A nanobody against a bacterial glutaredoxin

A tryptophan in a loop of this bacterial glutaredoxin marks a site that extends across a hydrophobic strand to an acidic helical surface. All structures and binding effects described here were computed, not measured, and may be mistaken.

Target sequence: MNPTHEKIENMLNQHSVVLFMKGTPQAPQCGFSARATAILQDLGVEFHTVNVLEDQEIREGIKAYGNWPTIPQLYVKKQLVGGSDIMMEMYQTGELKDLFKA

Starting nanobody: QVQLVESGGGLVQPGGSLRLSCAASGITSDYYPMGWYRQAPGKQRELVARSFSVDLTTYADSVKGRFTISRDNDKSTVYLQMNSLKPEDTAVYYCNIIYGDLRLGRVFSSWGQGTQVTVSS

Predicted structure:
């Protein structure tokens, strides 16, 4: 049993779109998190954010949880989509907009 | 090291169908989005379809309703069913995989060698 894993599961159960990021949407603390935030804001998607700089257990735990080594991480309906690079590609192709319509 | 092998390309008449397969080997991650891209001569490589999981897929607008991506996680294989093929679908089709390596702290992308799809009268 892993308490950090359960905490992450609870967050993902409560929100359909979750972005694990460095900083907040109002004050992102790295360029990758800033880009991820800007993409979601441009699409008009309601999203919950988790600032991993405020919780080292979550910061490391989310990497193991998603089997994904970098921040940010975007989750939609509990499923990992990817990080900033995947989000940018999906945004440019219209793929990300379509994902949120489903 | 992850390797991808595509198969199923060929020559087909307009309106016809083909099914592409991409088998991955060397995967050590439980999460590895896989997809298909295509590149026609003189054009940029473009996304066709991507599968994040059995239930989470995306498609380019130009292929929606005609192409279906699916995956078999037991075989680490992704498929592209292509129906109602048009001359504009003529291209080399490439399989792509994206995966993370927690030990290295990096995300990697690997590509197959490509399989030719030709749609002509």
């Amino acid at each position: 049993m892993n308490p950090t894993h359960e905490k992450i599961e609870n967050m993902l159960n409560q929100h359909s779109v979750v972005l694990f990021m460095k900083g907040t949407p109002q004050a992102p603390q790295c360029g990758f998190s800033a880009r991820a935030t800007a993409i979601l804001q441009d699409l008009g998607v309601e999203f919950h954010t988790v600032n991993v700089l405020e919780d080292q257990e979550i910061r490391e735990g989310i990497k193991a949880y998603g089997n994904w080594p970098t921040i940010p991480q975007l989750y939609v309906k509990k499923q990992l989509v990817g990080g900033s690079d995947i989000m940018m590609e999906m945004y440019q192709t219209g793929e990300l907009k379509d994902l949120f319509k489903a | 090291q992850v390797q991808l092998v595509e198969s199923g390309g060929g020559l087909v008449q307009p309106g016809g169908s083909l099914r592409l397969s991409c088998a991955a080997s060397g995967i050590t991650s439980d999460y590895y989005p896989m997809g298909w891209y295509r590149q026609a001569p003189g054009k940029q490589r473009e996304l066709v379809a991507r599968s994040f999981s059995v239930d989470l897929t995306t498609y380019a607008d130009s292929v929606k309703g005609r192409f279906t991506i699916s995956r078999d996680n037991d075989k680490s294989t992704v498929y592209l069913q292509m129906n109602s093929l048009k001359p504009e679908d003529t291209a080399v089709y490439y399989c792509n995989i994206i995966y993370g390596d927690l030990r290295l702290g990096r995300v990697f992308s690997s590509w197959g060698q490509g399989t030719q799809v030709t749609v002509s009268s």

Residues are numbered sequentially along each chain, without an antibody numbering scheme. Initially, the binder's CDR1 and CDR3 lay against the target's Trp68, while CDR2 reached the strand around Val81 and the helical Glu89 and Glu95. Each trial modified the running best, at first the starting nanobody, and substitutions were carried forward only where stated.

1. The predicted effect of R50Y was much weaker binding. The binder's Arg50, in CDR2, had formed salt bridges with the target's Glu89 and Glu95. The variant had no reliable pose, but a neutral tyrosine could not have supplied that charge pairing.

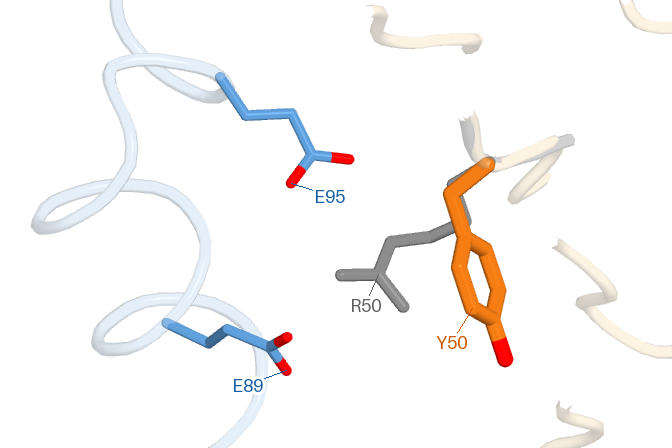
R50Y overlaid on the earlier pose near Glu89 and Glu95, with the old side chain gray, the new one orange and target residues blue. Each close-up shows one of several predicted models, with close polar atoms joined by dashes; only those that persist from model to model count as bonds in the text.

2. Per the model, binding after D101W moved sharply downward from the running best. Asp101 in CDR3 had only grazed the target's Pro69, so lost contacts did not explain the result. The variant could not be placed with confidence.

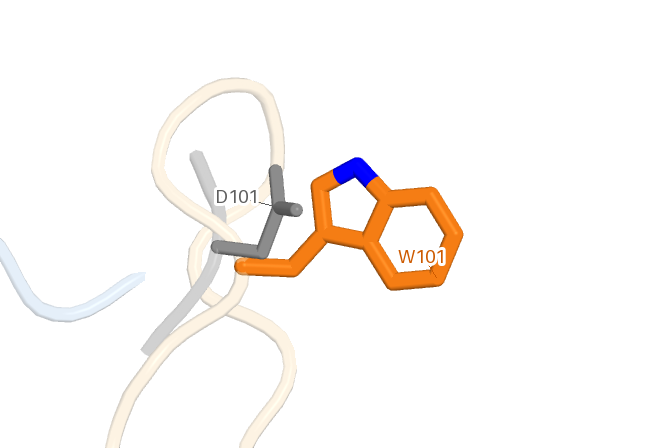
D101W overlaid on the earlier pose, with no target residue near enough to draw.

3. Compared with the running best, the binder carrying R106F showed a large loss of predicted affinity. Arg106 in CDR3 had scarcely reached the target's Pro69, and no dependable pose emerged to show what phenylalanine did there.

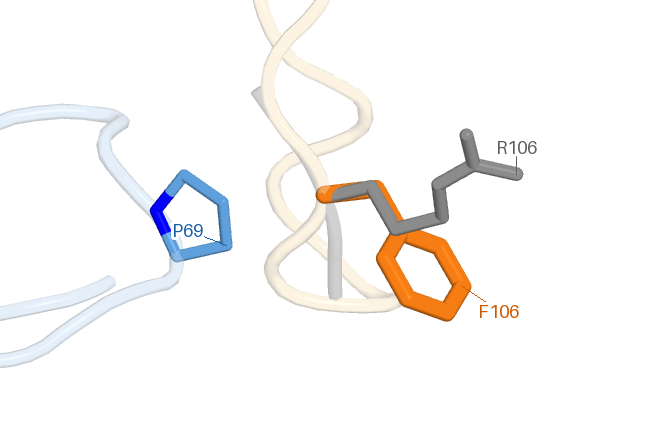
R106F overlaid on the earlier pose beside the target's Pro69.

4. S29A was predicted to leave binding about as strong as before. Ser29 in CDR1 had hydrogen-bonded to the target's Asn67, whereas alanine, lacking the hydroxyl, made no lasting contact. The binder's Tyr32 gained hydrogen bonds and packing with Asn67, perhaps compensating, while its Tyr31 lost contacts with Trp68 and Leu80.

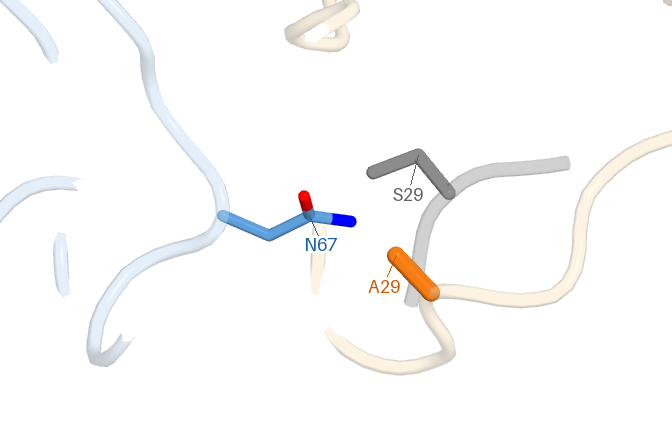
S29A beside the target's Asn67.

5. Per the model, binding after F52Y/S53K fell steeply. In CDR2, Phe52 had packed against the target's Val81 and Met90, and Ser53 had hydrogen-bonded to Gln79. The variant's pose was uncertain, and either the added hydroxyl or the long, charged lysine could have been responsible.

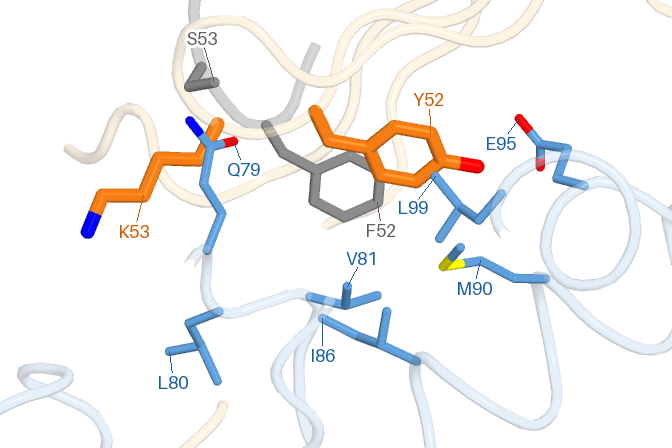
F52Y/S53K near the target's Gln79, Val81 and Met90.

6. The binder carrying R106I showed far lower predicted affinity than the running best and had no reliable pose. Two hydrophobic replacements had now fared alike, suggesting that this CDR3 arginine mattered beyond its marginal contact with the target's Pro69, perhaps through charge or loop shape.

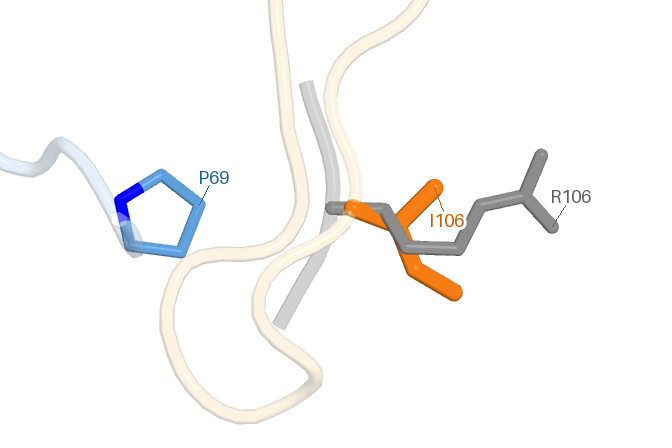
R106I overlaid on the earlier pose beside the target's Pro69.

7. The expected effect of T58L was a marked weakening of binding. Thr58 in CDR2 had both packed against and hydrogen-bonded to the target's Glu95. No trustworthy pose was obtained, but leucine is bulkier and has no hydroxyl to offer a carboxylate.

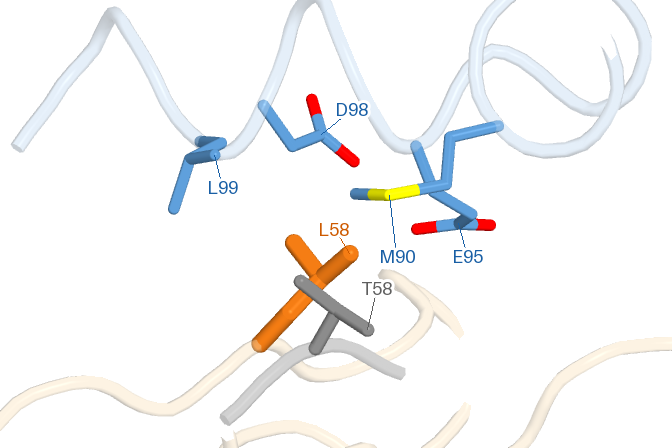
T58L near the target's Glu95, Asp98 and Leu99.

8. Modelled binding after R50P dropped far below the running best, and the pose was unresolved. Proline removed the charge that had paired with the target's Glu89 and Glu95, and may also have distorted the binder's backbone.

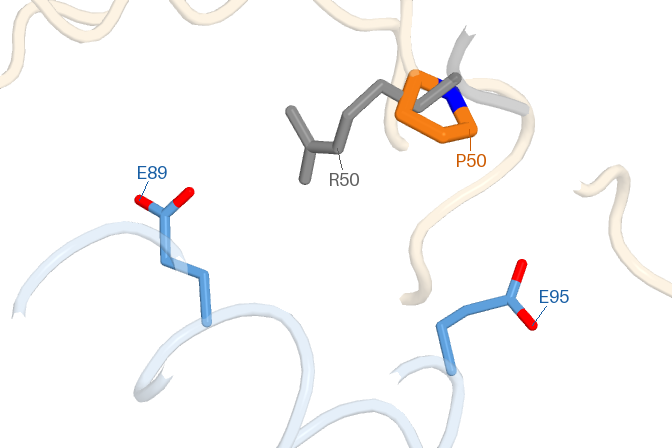
R50P near the target's Glu89 and Glu95.

9. The binder carrying F52S/L56Y showed a large predicted loss of affinity, with no dependable pose. Serine removed the ring that had lain on the target's Val81 and Met90, while tyrosine enlarged a CDR2 side chain that had fitted against Gln79 and Leu99. Their effects could not be separated.

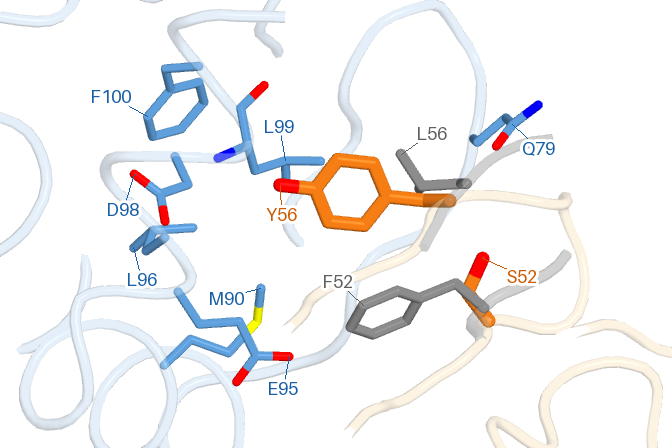
F52S/L56Y overlaid on the earlier pose near the target's Gln79, Met90 and Leu99.

10. F52Y/G105A was predicted to make binding much weaker. It added a hydroxyl to the ring facing the target's Val81 and Met90, and a methyl to a CDR3 glycine that had skimmed Pro69 and Thr70. The variant could not be placed reliably, and neither substitution could be singled out.

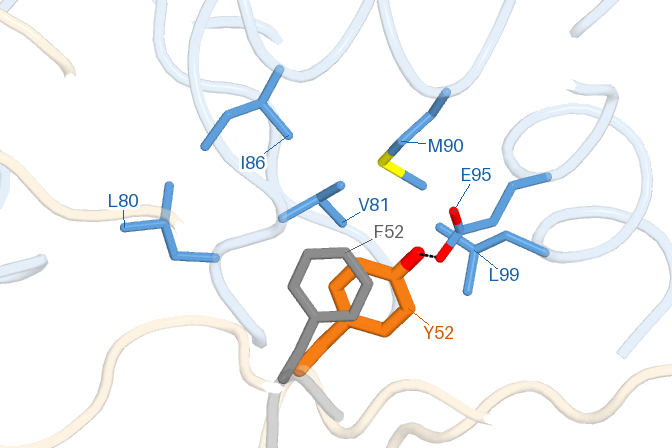
F52Y near the target's Val81, Ile86 and Met90.

11. Per the model, binding after Y31H moved upward. Tyr31 in CDR1 had packed on the target's Trp68 and Leu80 and hydrogen-bonded to the backbone of Leu80 and Val81. Histidine stayed against Leu80 but also packed on Gly66 and bonded to its backbone. The binder's Tyr32 gained hydrogen bonds to Asn67 and packing on Trp68, so the smaller ring may have let CDR1 settle more favorably. Y31H was carried forward.

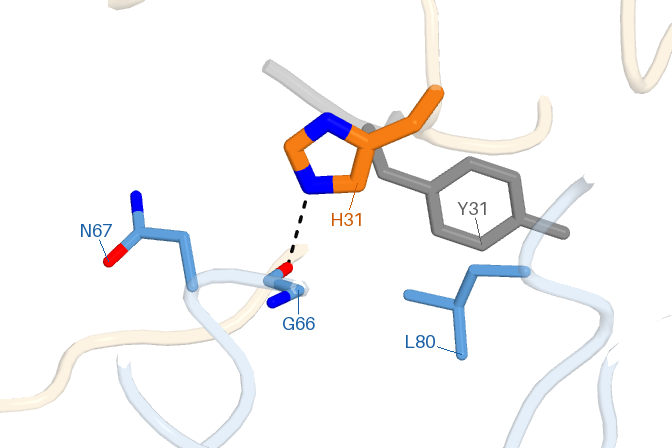
Y31H near the target's Gly66, Asn67 and Leu80, with the old binder overlaid on the new pose.

12. The binder carrying T58I showed a large fall in predicted affinity. Isoleucine kept threonine's packing on the target's Glu95 and Leu99 but lost the hydrogen bond to Glu95. CDR1 also lost its contacts with Gly66 and the Asn67 backbone. Together with T58L, this suggested that the hydroxyl mattered more than added hydrophobic bulk.

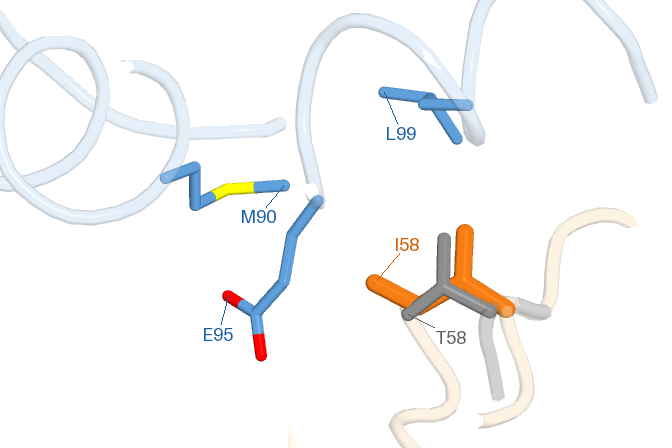
T58I near the target's Met90, Glu95 and Leu99.

13. The computed effect of P33I/V107A was much weaker binding. In CDR1, proline had brushed the target's Leu80 and Val81, and isoleucine only brushed Val81 and Ile86. In CDR3, alanine kept valine's contact with Trp68 but lost Pro69. The binder's His31 and Tyr32 also lost hydrogen bonds to Gly66 and Asn67. The trial did not isolate either substitution.

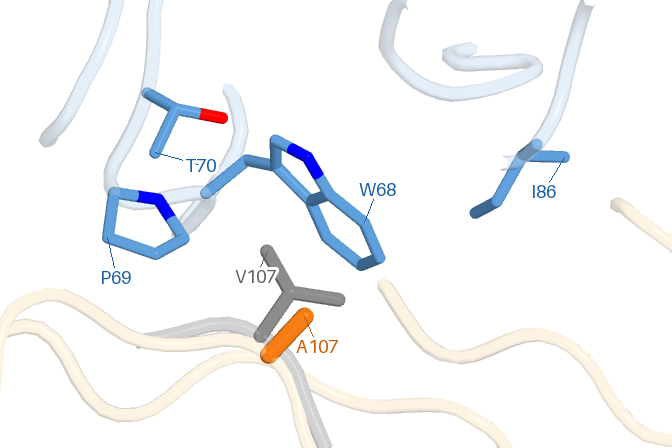
V107A near the target's Trp68 and Pro69.

14. Modelled binding after Y32K/Y59D rose above the running best. Lys32 in CDR1 scarcely reached the target's Asn67, giving up tyrosine's hydrogen bonds there and its packing on Trp68. In CDR2, Tyr59 had grazed Asp98, whereas Asp59 hydrogen-bonded to it through its own backbone, although this brought like charges together. The binder's Asp61 no longer lay close to Asp98, and its His31 lost Gly66. These mixed changes did not clearly explain the gain. Both substitutions were carried forward.

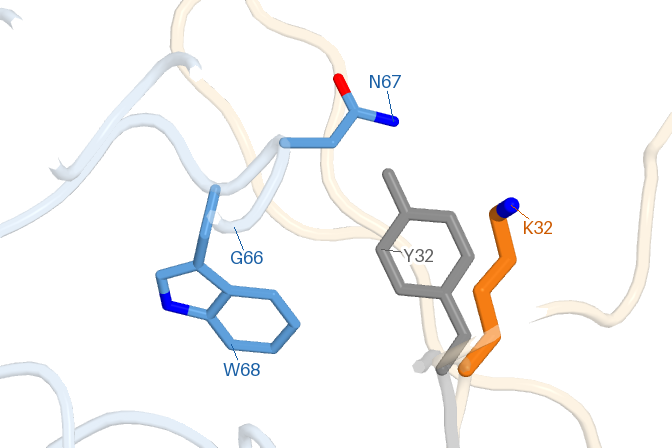
Y32K near the target's Gly66, Asn67 and Trp68.

15. The binder carrying Y99D showed a steep loss of predicted affinity and no reliable pose. Tyr99 in CDR3 had made only glancing contact with the target's Trp68, too little to explain this. Its ring may have supported the loop's conformation.

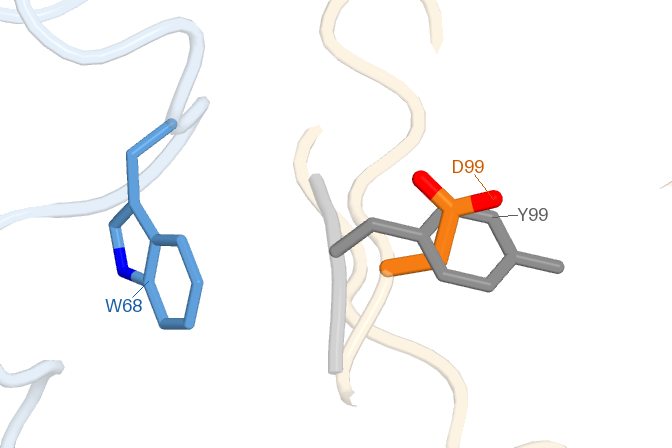
Y99D overlaid on the earlier pose beside the target's Trp68.

16. The predicted effect of P33I was stronger binding. Proline had barely reached the target's Val81, whereas isoleucine packed on Trp68 and Ile86, plausibly filling a hydrophobic gap. The binder also regained contacts of Ser29 with Asn67, His31 with Leu80 and Arg50 with Glu89, while CDR2 lost some packing on Val76 and Leu99. The contrast with trial 13 could reflect either V107A there or the intervening Y32K/Y59D. P33I was carried forward.

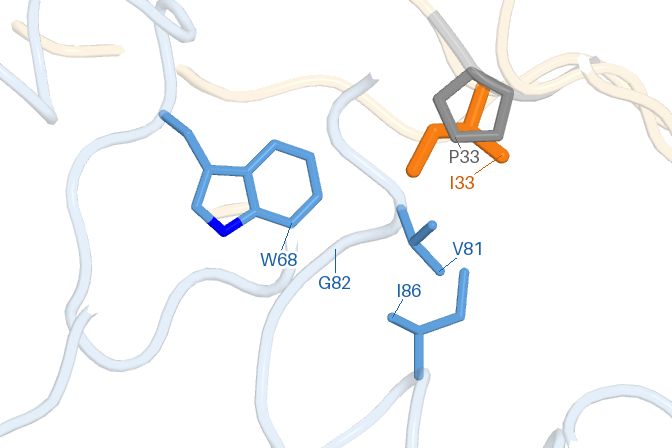
P33I near the target's Trp68, Val81 and Ile86.

17. Per the model, binding after V107P moved downward. Like alanine earlier, proline kept valine's contact with the target's Trp68 but lost Pro69, suggesting that the branched side chain was better shaped to cover both. The binder's Ser53 also lost its hydrogen bond to Gln79, although its Phe52 gained packing on Leu99.

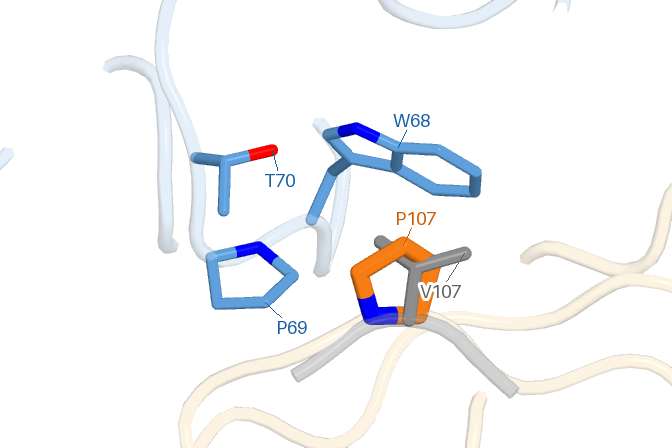
V107P near the target's Trp68, Pro69 and Thr70.

18. The binder carrying R50N showed much lower predicted affinity than the running best. Arginine had packed on the target's Ile86 and paired with both Glu89 and Glu95, whereas the short, neutral asparagine only hydrogen-bonded to Glu95. The binder's framework Tyr37 lost its bond to Glu89. Added contacts, of its Lys64 with Asp98 and Phe52 with Leu99, evidently did not compensate.

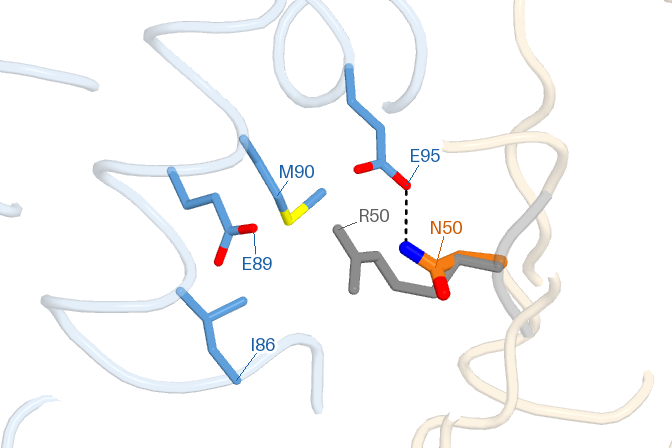
R50N near the target's Ile86, Glu89 and Glu95.

19. F52Y/G100Y was expected to weaken binding greatly. Tyr52 kept the packing on the target's Val81 and Met90 and added Leu99. In CDR3, Tyr100 packed on Trp68, which glycine had only skimmed. However, the pose shifted: the binder's Ile33 left Trp68, its Ser29 lost Asn67, and its Tyr37 switched from Glu89 to Glu95. All three variants containing F52Y fared poorly, but it was never tested alone.

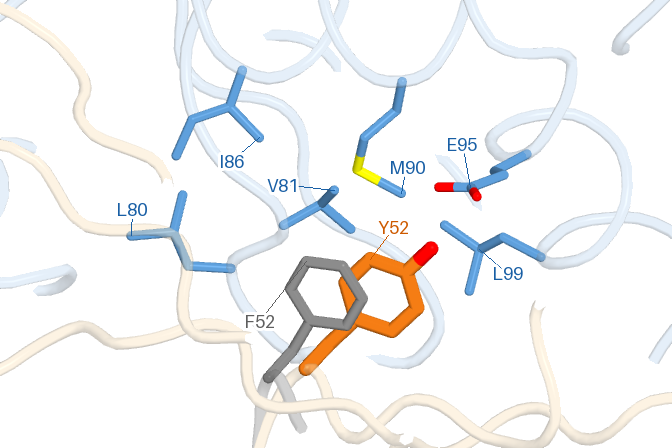
F52Y near the target's Val81, Met90 and Leu99.

The best design overall came from trial 16 and carried Y31H/Y32K/P33I/Y59D. It was predicted to bind far better than the starting nanobody, with a confidently modelled interface.

Final nanobody: QVQLVESGGGLVQPGGSLRLSCAASGITSDHKIMGWYRQAPGKQRELVARSFSVDLTTDADSVKGRFTISRDNDKSTVYLQMNSLKPEDTAVYYCNIIYGDLRLGRVFSSWGQGTQVTVSS

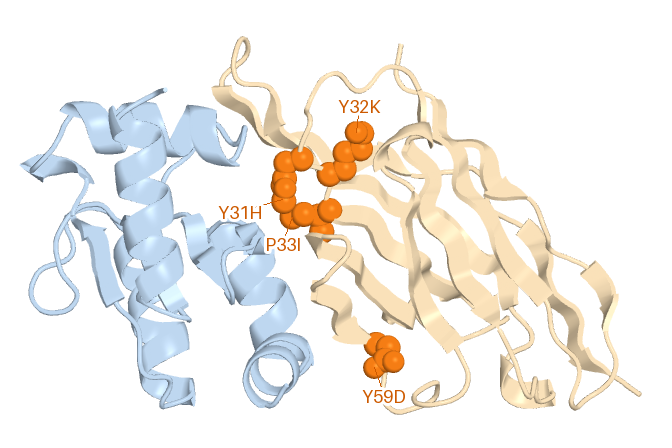
The final complex, with the target pale blue, the binder pale orange and side chains that differ from the start as orange spheres.

On the target's acidic side, the predictions favored a long, positive Arg50 spanning Glu89 and Glu95, with the hydroxyls of the binder's Tyr37 and Thr58 bonding to those same glutamates. Around the target's Trp68, they favored the binder's branched hydrophobic Ile33 and Val107, accompanied by Ile98 and Leu102. The compact His31 was preferred to tyrosine and finally lay against Leu80, bonded to its backbone. Phe52 and Leu56 remained over the target's Val81, Met90 and Leu99, though neither was varied alone, and Lys32 and Asp59 were supported only as a pair.

The predictions disfavored neutral residues at binder position 50, aliphatic replacements for Thr58 and proline at 107. They also argued against treating lightly contacting CDR3 residues as free to change, since replacing Tyr99, Asp101 or Arg106 each brought a large computed loss.